Designing a nanobody against a DUF3783 domain-containing protein

A lone methionine, with its flexible, sulfur-bearing side chain, sits among leucines, isoleucines and glutamines on a mostly helical patch of the target, a DUF3783 domain-containing protein from Erysipelotrichales. The binder facing this patch is a nanobody of 114 residues. Every structure and every effect on binding described here is computed, not measured.

Target sequence: MKETLLLYHVADDVQKDIKNIAEQLHIQIQYLDESQLHETMGHILNIDGFEKSEVQNISGDFQQEFVFFAGMSDKQLDIILQLFRMQGIPKIPYKAMLTEHNVHYKFYQLYLSVADEYQQMSQINN

Starting nanobody: QVQLVETGGGLVQPGGSLRLSCTASGFTFSIPFMTWYRQAPGKQRELVAVIFAGTGSTNYTDSVRGRFTISRDNTKNMVYLQMNSLKPEDTAVYYCNVGFSDSWGQGTQVTVSS

Backbone model:
């Protein structure tokens, strides 16, 4: 599939910097908002076989920046993250890459899983 | 098959300068960016500099900003790294690359020693 970045609640100036890099790397950008929290990652990415979900109101705190990486190898992701750092893009704590498993997750489920992992990592690093 | 050949390394005193060259060949696709990396003994290969093919814009890791300059010759598929005000911590094998290529050259050794 085409290399794609999904950006959720990323600050406007950071989003502009990410877009500039992504265009130079020939990486597609999609923007997400709360209306997609109930959709599967596969549907959001327009992958065949992933139907639109019924509308569902999702309760909770989904205000943090989130970035999702699709269609990339681990080596490509490493280079992209190094380029972000070099260009002064701040570290975005909530991030994940597409897997054969999380393609089936709804975005809110993925968000909560990543938020939980981040919280546990913060306790280890204190 | 991407092929990368680095030249221009050597032994230099602190404060000195070197100019590295990279010849890239064996690709049939458009190259979005070109890079220099370095690898010191016992350390991971780190990204040092980038030049973007479309805009010609450049960027650098903080430890070399203001001292190193990446440039390219579009007509010859060549990439350069001008290294000024060299420090002992710049001692490494230097590698170039193009885009997301997984191929590596042999690199060129830079040694900065008093």

Residues are numbered sequentially along each chain, not by an antibody scheme. Each candidate adds mutations to the best design so far and is compared with it. Mutations are always in the binder, whose CDRs are its variable loops.

1. Q: In CDR2, Phe52 rests against target Gln24. Asn59 lies against target Met86 and Gln87, hydrogen bonding to the former's backbone and to the latter. Would you expect Phe52Ala + Asn59Asp to loosen the binder's hold? A: Yes, the predicted hold is far looser, and no reliable pose emerges. Alanine removes the ring, and aspartate loses the amide's ability to donate hydrogen bonds while adding a charge. Either could be responsible. The starting design stays.

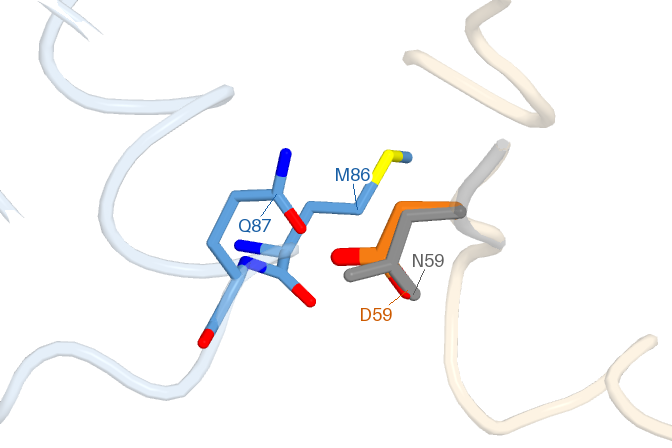
Asn59Asp near target Met86 and Gln87, with the variant laid onto the earlier design's pose; in close-ups the old side chain is gray, the new one orange and target residues blue. Here and below, any dashes link polar atoms that lie close in one sampled model; the text follows the consensus of the predictions, so the two can differ.

2. Q: Phe33 in CDR1 contacts target Leu25 and Ile79, while Phe100 in CDR3 covers target Gln76, Ile79 and Ile80. Is Phe33Tyr + Phe100Met better, worse or the same for binding? A: Far worse, by prediction, with no trustworthy placement on the target. A hydroxyl may sit poorly among these greasy side chains, or flexible methionine may cover them less well than a ring. Both mutations are dropped.

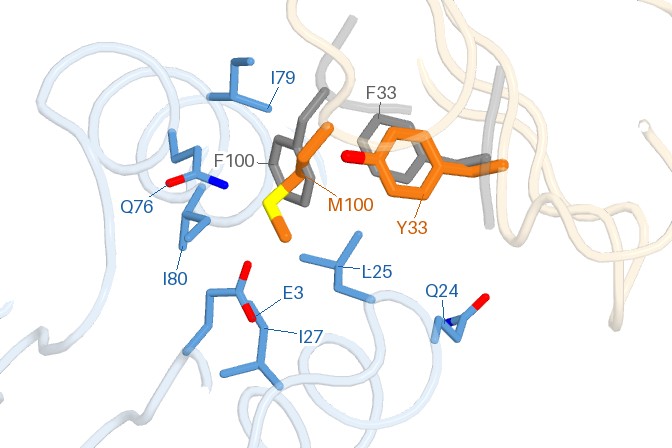
Phe33Tyr + Phe100Met with target residues including Leu25, Gln76, Ile79 and Ile80.

3. Q: Ser30 in CDR1 has no lasting contact with the target, and Val50 in CDR2 nestles against target Leu83 and Met86. What would you expect Ser30Lys + Val50Trp to do to binding? A: Probably weaken it greatly, as the model cannot settle on a complex. Tryptophan is the likelier cause, since it brings a large double ring to a spot that fits valine, but it is not tested alone. Neither mutation is kept.

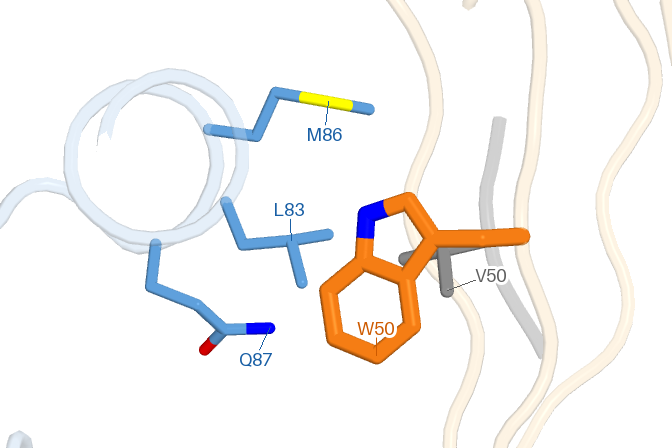
Val50Trp beside target Leu83, Met86 and Gln87.

4. Q: Ser57 in CDR2 only grazes target Gln24, while Asn59 hydrogen bonds to target Met86 and Gln87. True or false: Ser57Asp + Asn59Ala would boost affinity. A: False; predicted affinity stays about level. Asp57 grazes Gln24 as serine does, and Ala59 still touches Met86 but loses the hydrogen bonds and the contact with Gln87. Those bonds seem dispensable, unless the aspartate offsets their loss. The starting design remains in place.

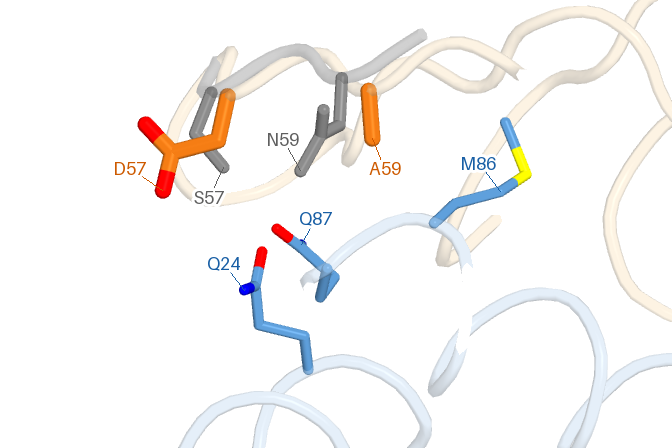
Ser57Asp + Asn59Ala with target Gln24, Met86 and Gln87.

5. Q: Phe52 leans on target Gln24, and Phe100 on target Gln76, Ile79 and Ile80. Does Phe52Asn + Phe100Met hold onto the target as well as before? A: No, it is predicted to hold far less well and has no dependable pose. Both positions give up an aromatic ring, and the lost packing surface is a plausible reason. The pair is discarded.

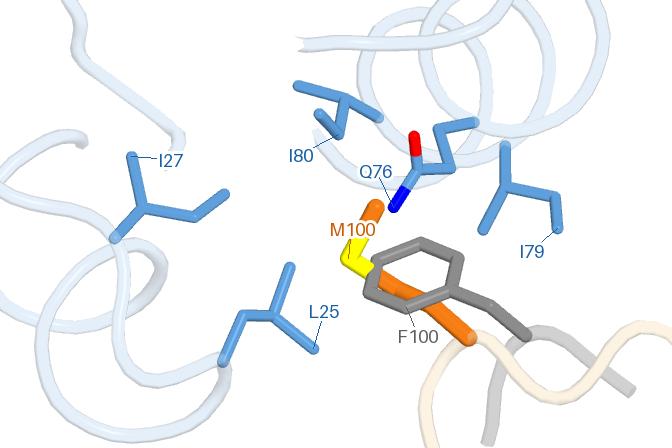
Phe100Met among target Leu25, Ile27, Gln76, Ile79 and Ile80.

6. Q: Ser57 sits at the fringe of target Gln24, and Asn59 meets target Met86 and Gln87. Would Ser57Arg + Asn59Arg help or hurt the interaction? A: Hurt, and badly, according to the model, which finds no convincing arrangement. These positions accept aspartate and alanine in candidate 4, so long, positive side chains may crowd this uncharged part of the site. Neither arginine is retained.

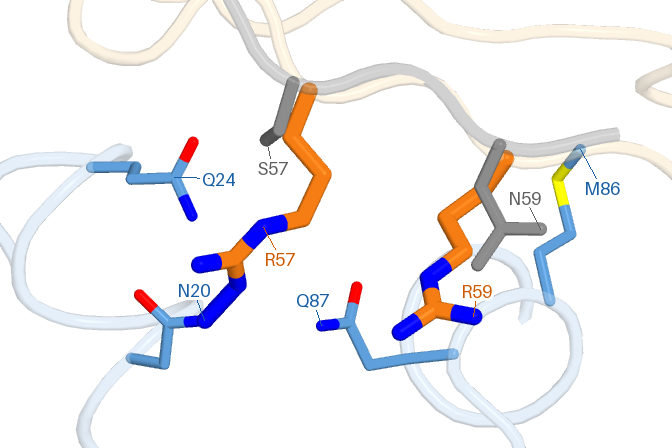
Ser57Arg + Asn59Arg near target Asn20, Gln24, Met86 and Gln87.

7. Q: Thr55 in CDR2 hydrogen bonds to target Gln24, and Phe100 lies over target Gln76, Ile79 and Ile80. Would you expect Thr55Trp + Phe100Met to loosen the hold? A: Yes, the modelled hold is much looser, and the pose is uncertain. Tryptophan replaces a small polar group with a bulky ring. Met100 has now appeared in three failed pairs, which makes it suspect without proving it responsible. The starting design stands.

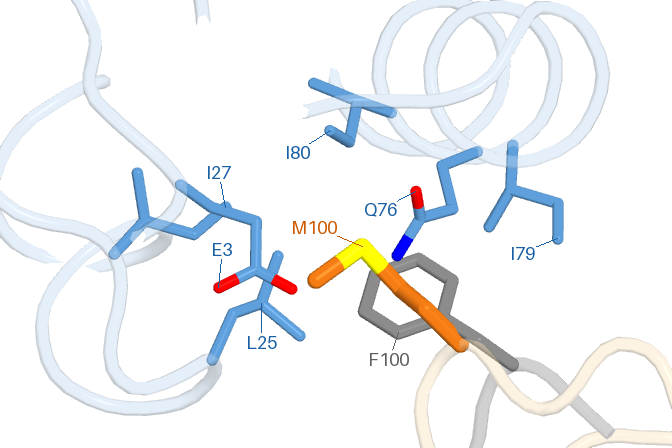
Phe100Met with target residues including Leu25, Gln76, Ile79 and Ile80.

8. Q: Val50 touches target Leu83 and Met86, and Asn59 bonds to target Met86 and Gln87. Is Val50Phe + Asn59Glu better, worse or the same? A: Far worse in the prediction, with no credible binding geometry. As in candidate 3, a ring at 50 may be too large. A charge at 59 also recurs from candidates 1 and 6, so either explanation fits. Both mutations are set aside.

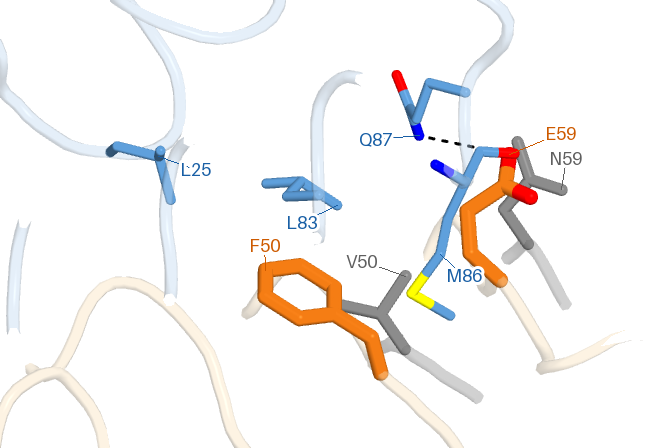
Val50Phe + Asn59Glu with target Leu25, Leu83, Met86 and Gln87.

9. Q: Val50 meets target Leu83 and Met86, while Phe52 meets target Gln24. What should Val50Pro + Phe52Arg do to the strength of binding? A: Probably weaken it sharply; no reliable complex is predicted. Proline lacks a backbone NH and may distort the strand leading into CDR2, while arginine replaces a compact ring with a long, charged chain. Nothing is carried forward.

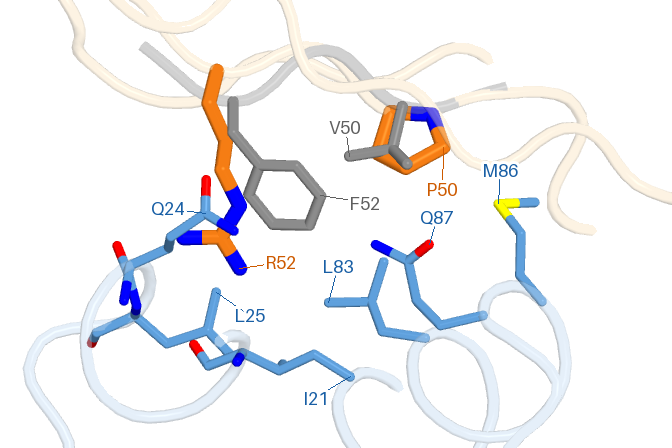
Val50Pro + Phe52Arg, laid onto the earlier design's pose, near target Gln24, Leu25, Leu83 and Met86.

10. Q: Phe52 contacts target Gln24, and Phe100 contacts target Gln76, Ile79 and Ile80. True or false: Phe52Tyr + Phe100Leu would boost affinity. A: True, predicted affinity goes up. Tyr52 still rests on Gln24. Leu100 keeps the phenylalanine's partners, and its backbone hydrogen bonds to Gln76. Elsewhere, binder Pro32 reaches target His26, while Val50 loses touch with Met86. Tyrosine may suit a polar neighbour while preserving the ring, and leucine remains hydrophobic, but neither earns the credit alone. This becomes the best design so far.

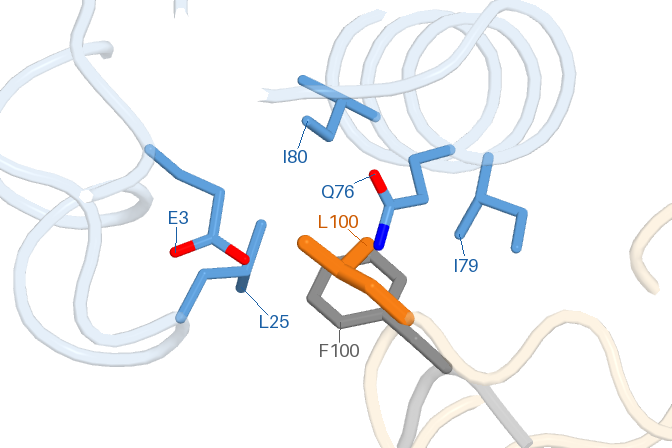
Phe100Leu with target residues including Leu25, Gln76, Ile79 and Ile80.

11. Q: Phe33 now lies against target Leu25 and Leu83, and Tyr52 against target Gln24. Does Phe33Trp + Tyr52Ser hold on as well as before? A: No, its computed hold is far weaker. Trp33 keeps both leucines and reaches Gln24, but Ser52 hardly touches that glutamine. Binder Thr55 loses its bond to Gln24, and Pro32 leaves His26. New contacts from binder Phe29 to His26, Val50 to Met86 and the Arg45 backbone to Gln82 do not compensate. Losing the ring at 52 is a likely cause, though tryptophan may also shift the fit. Candidate 10 stays.

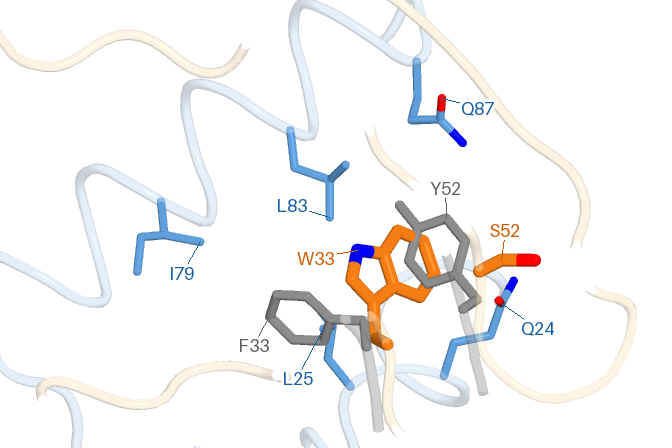
Phe33Trp + Tyr52Ser with target Gln24, Leu25, Ile79, Leu83 and Gln87.

12. Q: Ser30 makes no steady contact, while Leu100 lies on target Gln76, Ile79 and Ile80 and bonds to Gln76 through its backbone. Would Ser30Arg + Leu100Phe help or hurt? A: Help, the model predicts. The restored Phe100 gives up the backbone bond but extends its packing to target Leu25, and binder Pro32 loses His26. The broader ring may fill this hydrophobic patch better. Arg30 has no steady partner, so contacts do not explain any part it plays. Both mutations join Tyr52 in the best design so far.

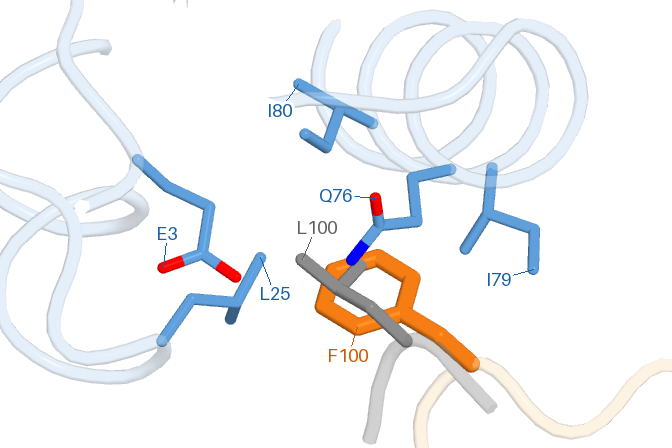
Leu100Phe with target residues including Leu25, Gln76, Ile79 and Ile80.

13. Q: Ser57 now hydrogen bonds to target Gln24, and Asp102 in CDR3 rests against target Lys75. Would you expect Ser57Gly + Asp102Gly to loosen the hold? A: Yes, the predicted hold is far looser, with no well-defined pose. The glycines remove a hydroxyl and a negative charge that complements the lysine, and they may also make both loops floppier. Candidate 12 remains.

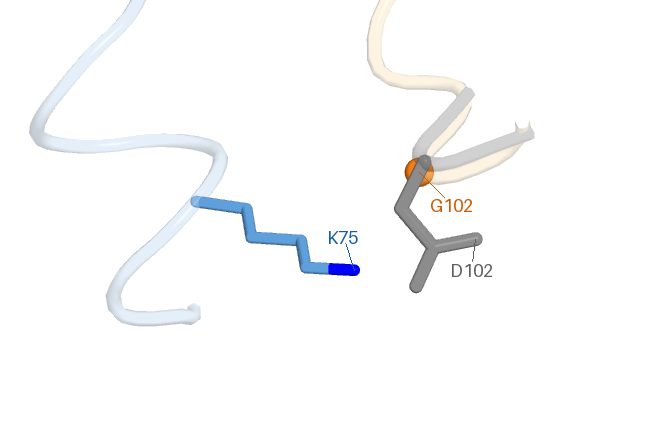
Asp102Gly beside target Lys75.

14. Q: Ser57 bonds to target Gln24, and Phe100 spans target Leu25, Gln76, Ile79 and Ile80. Is Ser57Arg + Phe100Leu better, worse or the same? A: Far worse, as modelled. Arg57 finds no stable partner, and Leu100 regains the backbone bond to Gln76 but loses Leu25. Leucine is workable in candidate 10, whereas Arg57 also appears in the failed candidate 6. That points toward the arginine, though the smaller side chain at 100 may add to the loss. Both are dropped.

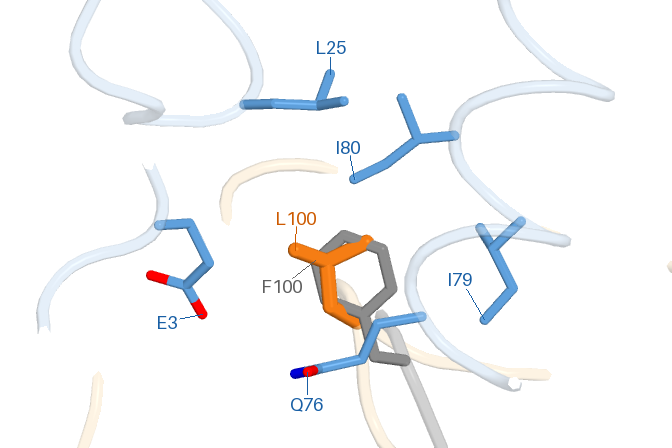
Phe100Leu with target Glu3, Leu25, Gln76, Ile79 and Ile80.

15. Q: Pro32 in CDR1 just brushes target Gln24, while Tyr52 covers target Gln24 and Leu25. What would you expect Pro32Ser + Tyr52Val to do to binding? A: Probably weaken it a great deal, since the model offers no dependable placement. Valine is hydrophobic but probably too short to replace the ring, and serine may also relax CDR1. Candidate 12 is kept.

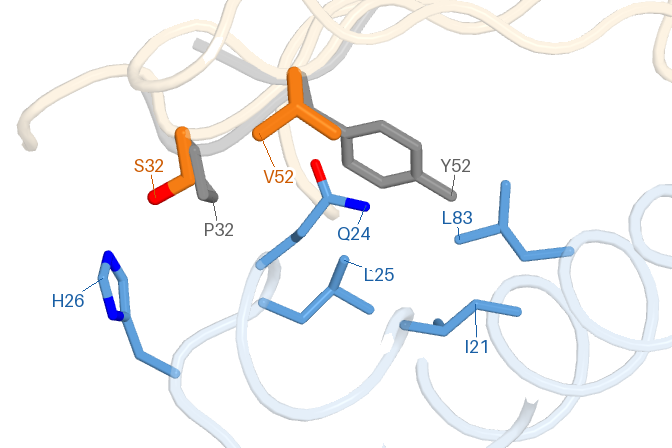
Pro32Ser + Tyr52Val, laid onto the earlier design's pose, near target Gln24, Leu25 and His26.

16. Q: Pro32 makes only glancing contact with target Gln24, and Thr55 hydrogen bonds to that same residue. True or false: Pro32Glu + Thr55Asn would boost affinity. A: True, computed affinity goes up. Glu32 lies against target Leu25 and His26, and Asn55 bonds to Gln24 through its own backbone. Glutamate's longer reach may extend the interface to the histidine's loop, while asparagine may suit the CDR2 turn. Their separate shares are unknown, and both are kept.

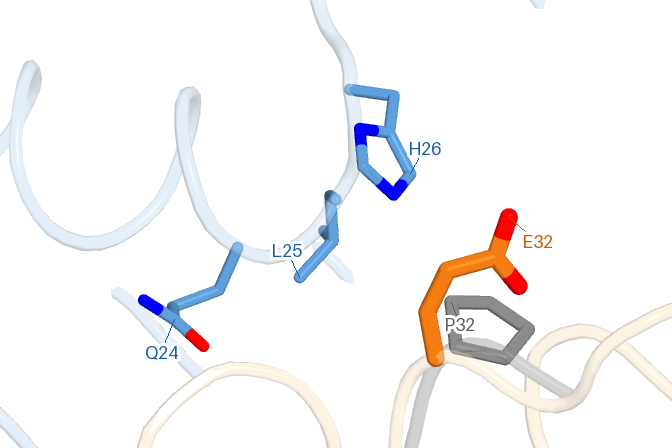
Pro32Glu with target Gln24, Leu25 and His26.

Candidate 16 is the best design overall, carrying Ser30Arg + Pro32Glu + Phe52Tyr + Thr55Asn relative to the start. It is predicted to bind far better than the starting nanobody, and the model is confident of its interface.

Final nanobody: QVQLVETGGGLVQPGGSLRLSCTASGFTFRIEFMTWYRQAPGKQRELVAVIYAGNGSTNYTDSVRGRFTISRDNTKNMVYLQMNSLKPEDTAVYYCNVGFSDSWGQGTQVTVSS

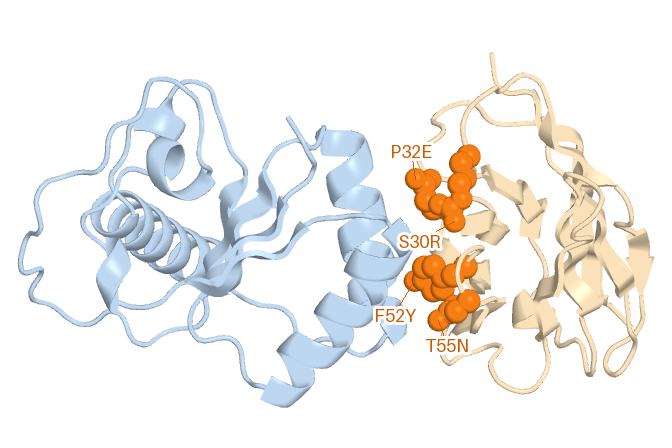
The whole final complex, with the target pale blue, the binder pale orange and side chains that differ from the start as orange spheres.

What does this target want from a binder? The predictions favor hydrophobic cover for its helical patch. Binder Phe33 lies on target Leu25, Ile79 and Leu83, and Phe100 on Leu25, Gln76, Ile79 and Ile80, with leucine a workable alternative at 100. Compact Val50 and the unvaried framework residue Leu47 cover Leu83 and Met86, and Leu47 also meets Gln82. Position 52 appears to need an aromatic ring over Gln24 and Leu25, since every candidate without one fares far worse.

Around that core, the predictions favor polar side chains in the binder: Glu32 beside target Leu25 and His26, small residues at 55 and 57 near Gln24, a small neutral residue at 59 by Met86, and Asp102 forming a salt bridge with Lys75.

They disfavor rings or proline at 50, methionine at 100, tyrosine or tryptophan at 33, tryptophan at 55, arginine at 57, a charge at 59, and glycines at 57 and 102. Each of these warnings comes from paired mutations, so it marks a risk and does not establish a cause.